The target is a Uma2 family endonuclease from a Saprospiraceae bacterium.

Target sequence: MEYPTSKEKDQEVHDPLEAYYSGSYTYEDYLKFDFEEMVELIRGKLFRMSPAPQPSHQVIAGNLHRVIANYFVHKPCQVFMAPTDIILPVENRKREKSNTVVQPDICVICNTWLIEDTGVFGSPDWIIEILSPHTRKKDLQDKYSVYEECGVGEYWIVMPEEKLIECFIYEGGKYQRINAFIPGDVISPNRFPDLQLDVAEMLHVPQFKP

Starting minibinder: NDSIDEYFEQILDEALEAAEKFGDEDFVEAVEAQKKFMEENRDDEDFLYFMILFHGEFKVWLLEKEREAAEQ

Folding the sequences together gives this model.
């Protein structure tokens, strides 16, 4: 079945999480959740994840992951794809009292002692989020804010429809260096200058149907 | 966020300088419109999105101008 049923349309209209959006939650609350869908916590606020990303989003995630993961195969950093729980120390909160749990599309973690069986407990060195219309505010306001506060070393916002990648580099307690990249450019993350990503190749999505 | 504002002010100044260098009056007007947007709409929930879009537009425009100059 390639198209939504009437049941799925009713689910999209009726949001079973509606009663939770006014609350304020921690990681220990998150561990008790029994929702059918994935959720994120950002500064205590609950955000519902879409049930499945578009196939084009997954192609781009795959393009990025393939190049990035190959680069790190014999290096002391780990590369993760969503869903992987990243528990951030917003407001210097300790693990169980953290109010921020995110699942970035791709992240790189070089302090591997942060990695445990249940999740990653600390700030990744590099986070990549692939933008969709439904996540635009979350990625550009809510996540930007907590990633900057927690010192995530580099934050990439990949904008498929706009054919653009914006890169934010953490320096001196803030995202100070901001770079835009378009097809025809080759990007390197600031920390890994010999890792080269061809923007046209990363953003390439084959035509699925005319 | 003051650090993002300072960075985008620098981008807009660079874009204006480039537009004047290449004599592209239509792009000068686009940069000036974007400066006005920045001044008037800091609290817009899509503020960062529109500033990033302009940053990309400047990159596309500049690449095209440099390609045209190289063909002479």
């Amino acid at each position: 079945m390639e198209y939504p049923t009437s049941k799925e349309k009713d689910q999209e209209v009726h949001d079973p999480l509606e009663a939770y959006y006014s609350g304020s939650y921690t990681y220990e609350d998150y561990l008790k959740f029994d929702f059918e869908e994935m959720v994120e916590l950002i500064r205590g606020k609950l955000f519902r994840m879409s049930p499945a990303p578009q196939p084009s989003h997954q192609v781009i995630a795959g393009n990025l992951h393939r190049v990035i993961a190959n680069y790190f195969v014999h290096k002391p950093c780990q590369v993760f794809m969503a869903p992987t729980d990243i528990i951030l120390p917003v407001e210097n909160r300790k693990r169980e009292k953290s109010n921020t749990v995110v699942q970035p599309d791709i992240c790189v973690i070089c302090n591997t002692w942060l990695i445990e069986d249940t999740g990653v407990f600390g700030s990744p060195d590099w986070i990549i989020e692939i933008l969709s219309p439904h996540t635009r505010k979350k990625d550009l306001q809510d996540k930007y804010s907590v990633y900057e506060e927690c010192g995530v070393g580099e934050y990439w916002i990949v904008m498929p429809e706009e054919k653009l990648i914006e890169c934010f580099i953490y320096e001196g307690g803030k995202y100070q260096r901001i770079n835009a990249f378009i097809p025809g450019d080759v990007i390197s993350p600031n920390r890994f200058p010999d890792l080269q990503l061809d923007v046209a190749e990363m953003l390439h999505v084959p035509q699925f149907k005319p | 966020n003051d650090s993002i504002d300072e960075y985008f002010e620098q981008i807009l100044d660079e874009a204006l300088e480039a537009a004047e260098k290449f004599g592209d009056e239509d792009f000068v007007e686009a940069v000036e419109a974007q400066k006005k947007f920045m001044e008037e709409n800091r609290d817009d929930e899509d503020f960062l999105y529109f500033m990033i879009l302009f940053h990309g537009e400047f990159k596309v425009w500049l690449l095209e101008k440099e390609r045209e100059a190289a063909e002479q």

Nothing here is measured: all structures and outcomes are computed predictions.

The first variant carries I52V, H55Q and G56Y in helix 3. Ile52 rests on the target's Met159, Leu164, Glu166 and Phe168, His55 hydrogen-bonds to that glutamate, and Gly56 grazes the surface. Relative to the parent sequence, predicted binding is far worse. No reliable pose emerges, so contacts cannot explain the loss.

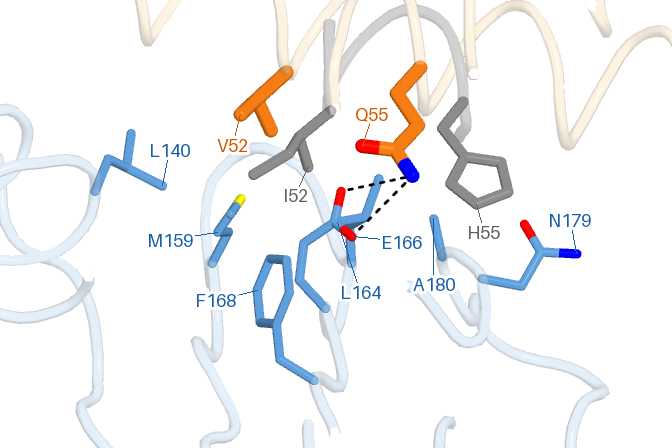
I52V and H55Q near target Met159, Glu166 and Phe168, with old side chains gray, new ones orange and target residues blue. Each close-up shows one of several predicted models, with close polar atoms joined by dashes; the text counts only contacts that most of the models share.

D46W, L53R and H55L replace a salt bridge to target Arg136, a contact with target Glu162 and the hydrogen bond to target Glu166. For this binder, the set is predicted to hinder binding severely. Again the binder cannot be placed with confidence, and the starting design remains the parent.

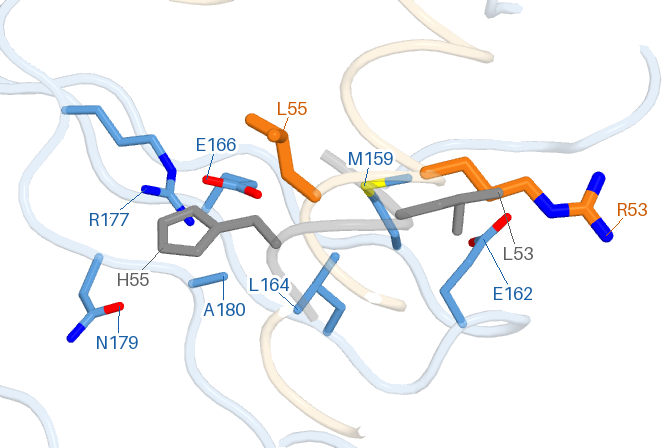
H55L and L53R near target Glu162, Glu166 and Asn179.

Next come E45D, F50Y and V60Y. Glu45 bonds through its backbone to target Gln141, Phe50 has no lasting contact, and Val60 touches target Ile182. The mutations improve predicted binding and enter the parent sequence. Tyr60 keeps the Ile182 contact and hydrogen-bonds to the target backbone at Glu162 and Lys163. Asp45 and Tyr50 add no contacts, so the reach of Tyr60's hydroxyl is the likeliest cause, though it is not tested alone.

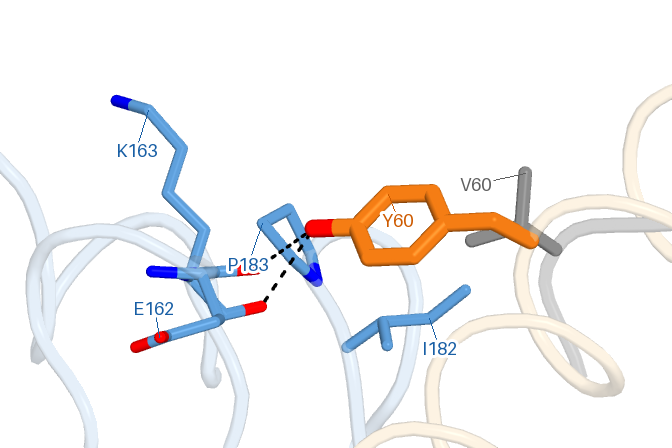
V60Y beside target Glu162, Lys163 and Ile182.

Y7N, D44S and D46E alter Tyr7, which lies against target Arg177 and Ile178, the noncontacting loop residue Asp44, and Asp46, which pairs with target Arg136. In the model, they strengthen binding to the target, and all are kept. Glu46 preserves the salt bridge, while Ser44 brushes target Gln141. Asn7 hydrogen-bonds to the target backbone at Gln176 instead of Ile178, suggesting that a short amide suits this strand.

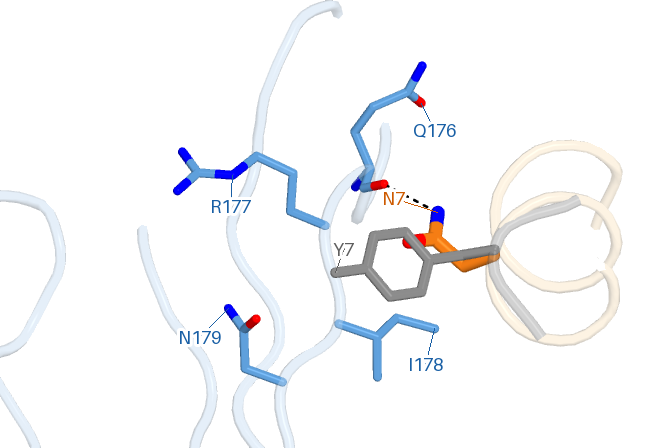
Y7N along target Gln176, Arg177 and Ile178.

S3A, I52V and K59N change Ser3, bonded to the target's Tyr175 backbone, Ile52, seated on target Met159 and Phe168, and Lys59, paired with target Asp185. Predicted affinity is badly compromised. The binder adopts a different pose, with Val52 near target Leu140 and Asn59 bonding to target Glu161. Less hydrophobic bulk and a missing charge pair may together unseat helix 3.

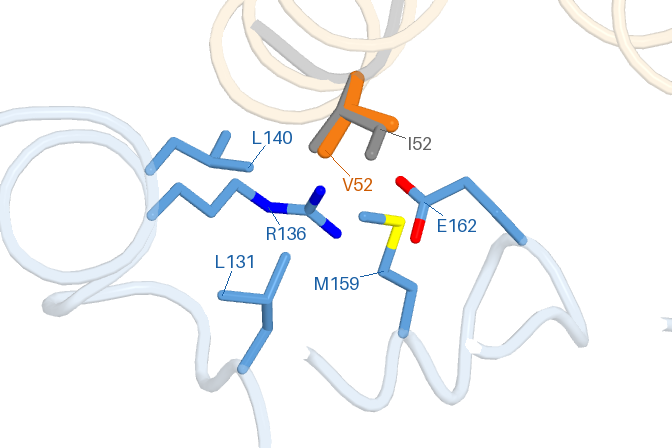
I52V near target Arg136, Leu140 and Met159, with the old binder laid onto the new pose.

Y49H, G56A and Y60F involve Tyr49, which covers target Arg136, Leu140 and Met159, Gly56, close to target Leu164, and Tyr60 with its bonds to the target backbone. Compared with the parent sequence, this variant is expected to bind far worse. Ala56 now meets Leu164, but His49 loses Met159, Phe60 cannot make the hydroxyl's bonds, and the binder's Glu46 loses its salt bridge. Either tyrosine could account for the drop.

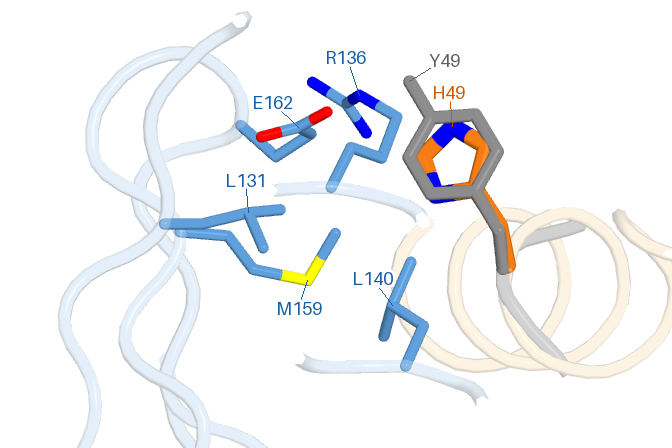
Y49H beside target Arg136, Leu140 and Met159.

N7S, I52L and L53F replace Asn7 at target Gln176, Ile52 at target Met159, Glu166 and Phe168, and Leu53 at target Glu162. The combination is roughly binding-neutral in the prediction and is not kept. Each new residue retains its predecessor's partners. Leucine matches isoleucine in size and hydrophobicity, which probably lets it fill the same space.

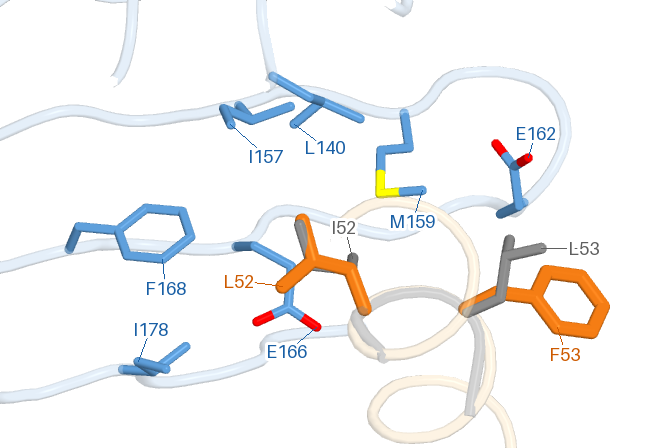
I52L and L53F near target Met159, Glu162 and Phe168.

S3P, E46K and H55N affect Ser3's bond to target Tyr175, Glu46's bridge to target Arg136, and His55's seat on target Glu166, Asn179 and Ala180. They weaken predicted binding. Pro3 loses the hydrogen bond, and Lys46 lies beside the like-charged target Lys137. Asn55 still bonds to Glu166 but loses Asn179 and Ala180, suggesting that histidine's ring matters alongside its polarity.

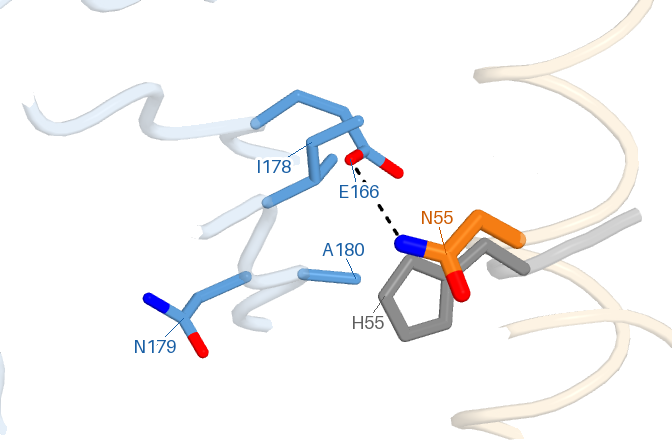
H55N near target Glu166, Asn179 and Ala180.

I4E, S44R and E46I replace Ile4, nestled against target Tyr144, Phe168 and Ile178, Ser44, near target Gln141, and the salt-bridging Glu46. Modelled binding to the target stays about as it is, and the parent is retained. Glu4 hydrogen-bonds to Gln141, while Ile46 makes no stable contact. The bridge to target Arg136 seems dispensable, or else the new contacts offset its loss.

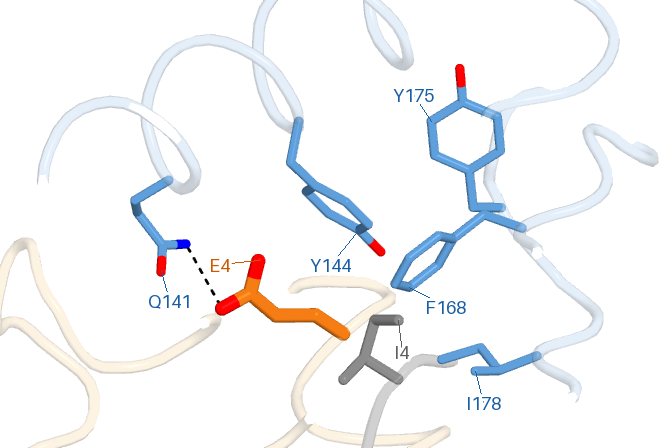
I4E near target Gln141, Tyr144 and Phe168.

F8Y, E46K and I52S change Phe8 on target Ile178, Glu46 at target Arg136, and Ile52 on target Met159, Glu166 and Phe168. Computed affinity falls sharply. Tyr8 disengages, Lys46 lacks the salt bridge, and Ser52 reaches only Met159. A small polar residue probably leaves this largely hydrophobic patch underfilled, though the other mutations may contribute.

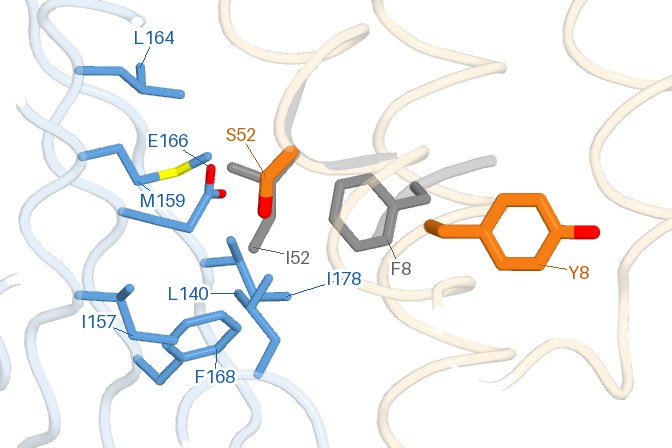
I52S and F8Y near target Met159, Phe168 and Ile178.

I4S, N7R and L48Y alter Ile4 and Leu48, which both touch target Tyr144 and Phe168, and Asn7, bonded to target Gln176. Against the parent sequence, the variant is predicted to bind worse. Ser4 hydrogen-bonds to Tyr144, but Arg7 loses the backbone bond and Tyr48 has no persistent contact. Reduced hydrophobic cover over the target's aromatic rings is a plausible cause.

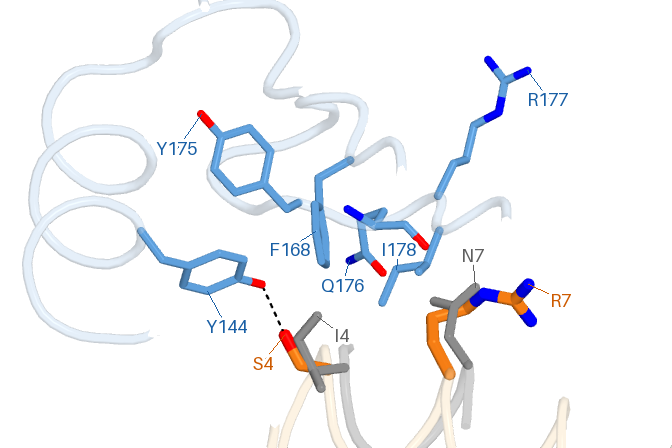
I4S and N7R near target Tyr144, Gln176 and Ile178.

N7T, H55F and K59D replace the polar partners of target Gln176, Glu166 and Asp185, respectively. Together they greatly hinder modelled binding. The pose shifts, those bonds disappear, and both Phe55 and Asp59 meet target Arg177. Reversing the charge at binder position 59 may push it away from Asp185 and toward the arginine.

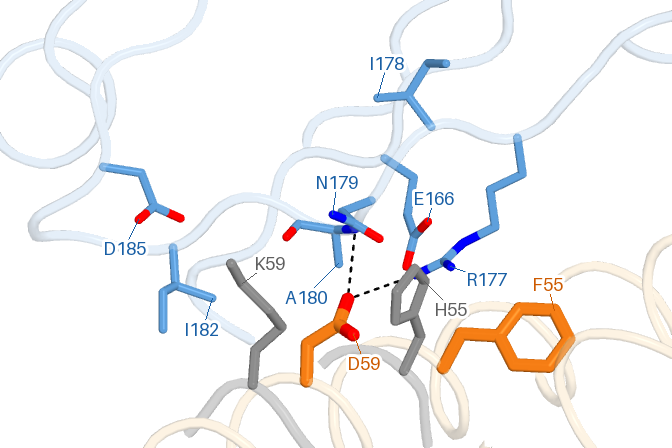
K59D and H55F near target Glu166, Arg177 and Asp185.

A18Q, E46D and M51F change Ala18 and Met51, neither in regular contact with the target, and shorten Glu46, the partner of target Arg136. The mutations improve computed binding, making this the parent sequence. Phe51 now lies against target Ile178, as does the binder's His55. Asp46 trades its salt bridge for contact with target Lys137, and Gln18 stays clear. Added aromatic packing is the likely benefit, although no variant isolates it.

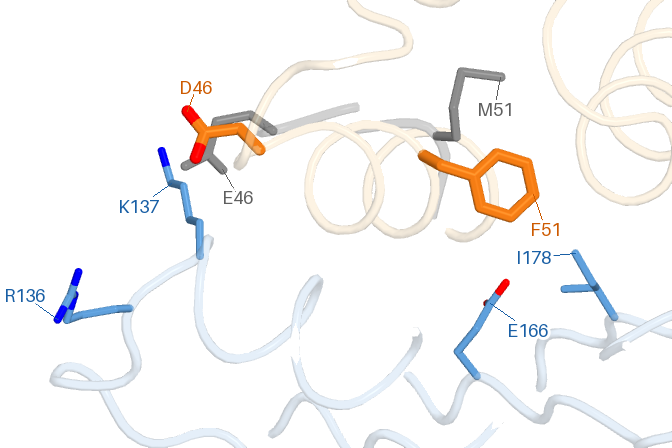
E46D and M51F near target Arg136, Lys137 and Ile178.

F8Y, L53N and G56F involve Phe8 on target Tyr144 and Ile178, Leu53 on target Glu162, and Gly56 near target Leu164. They are predicted to weaken binding to the target. Tyr8 gains a hydrogen bond to Tyr144 and Phe56 reaches Glu162 and Leu164, but Asn53 loses contact and the binder's His55 leaves Ile178. Bulk at position 56 may keep helix 3 from sitting closely.

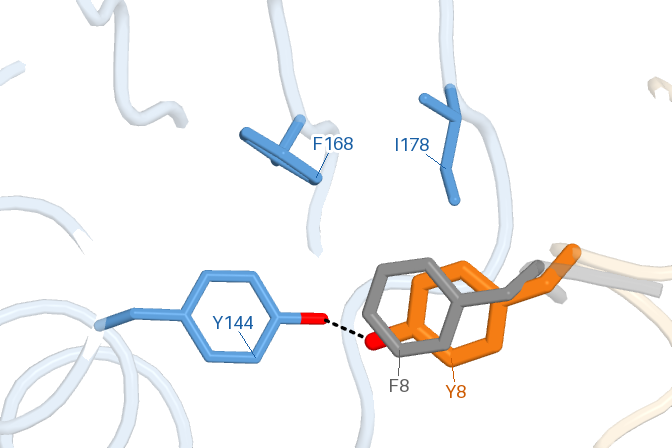
F8Y beside target Tyr144, Phe168 and Ile178.

L48I, Y49E and H55F replace Leu48 on target Leu140, Gln141, Tyr144 and Phe168, Tyr49 on target Lys137, Leu140 and Met159, and His55 at target Glu166. Expected affinity is heavily compromised. Ile48 loses Gln141 and Phe168, Glu49 pairs with target Arg136 but loses Met159, and Phe55 keeps histidine's packing without its hydrogen bond. A new salt bridge apparently cannot repay these losses.

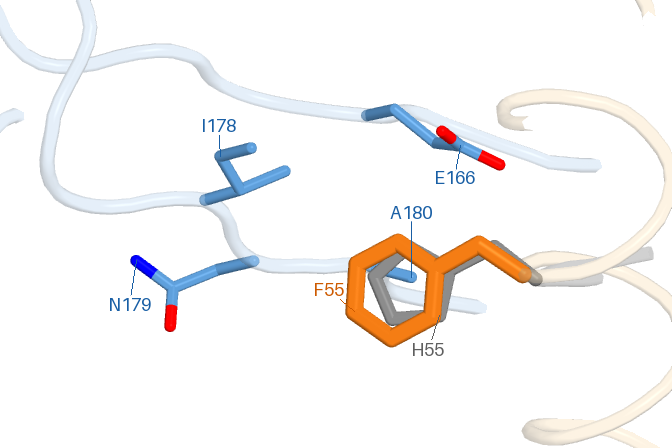
H55F near target Glu166, Ile178, Asn179 and Ala180.

D5Q, E20K and Q34N change Asp5, which skims target Lys174, and Glu20 and Gln34, which lie off the interface in helices 1 and 2. Relative to the parent sequence, predicted binding is about the same, so they are not kept. None of the new side chains engages the target, which probably explains the result.

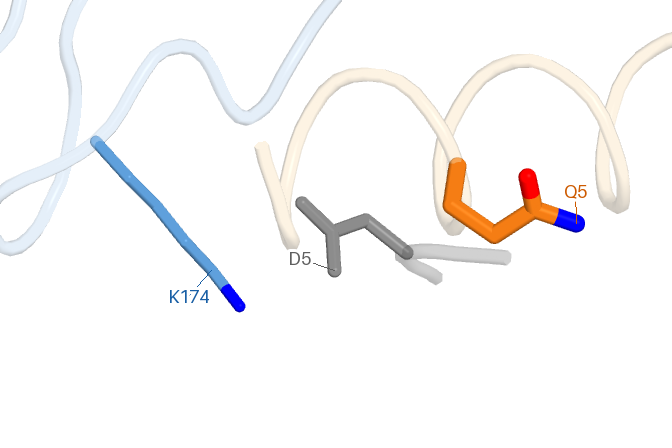
D5Q near target Lys174.

The best design carries Y7N, A18Q, D44S, E45D, F50Y, M51F and V60Y, with position 46 back at aspartate. It is predicted to bind far better than the start, with a confidently modelled interface.

Final sequence: NDSIDENFEQILDEALEQAEKFGDEDFVEAVEAQKKFMEENRDSDDFLYYFILFHGEFKYWLLEKEREAAEQ

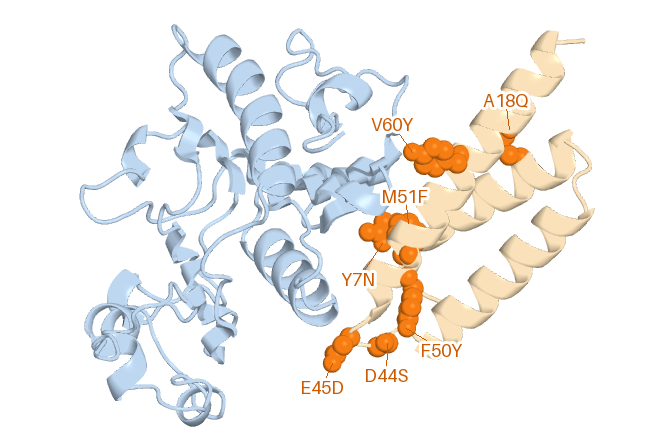
The whole final complex, with the target pale blue, the binder pale orange and side chains that differ from the start as orange spheres.

The predictions favor a binder whose helix 3 lays hydrophobic residues across the target's Leu140, Tyr144, Met159, Phe168 and Ile178. Because mutations come in groups, each preference is an inference. On the binder, the favored core is Leu48, Tyr49, Phe51 and isoleucine or leucine at 52, with leucine or phenylalanine at 53 and Phe8 contributing from helix 1.

Around that core, the predictions favor side chains that combine packing with polar bonds: a short polar residue at 7 for the target backbone near Gln176, His55 for target Glu166, and Tyr60 for the target backbone at Glu162 and Lys163. The binder's Lys59 suits the surface around target Ala180 and Ile182, near the acidic Asp185, while binder position 46 tolerates aspartate, glutamate or isoleucine.

The predictions disfavor variants that shrink the binder's residue 52, enlarge Gly56, put lysine at 46, or replace Leu48, Tyr49, His55 or Lys59, even when new contacts appear elsewhere.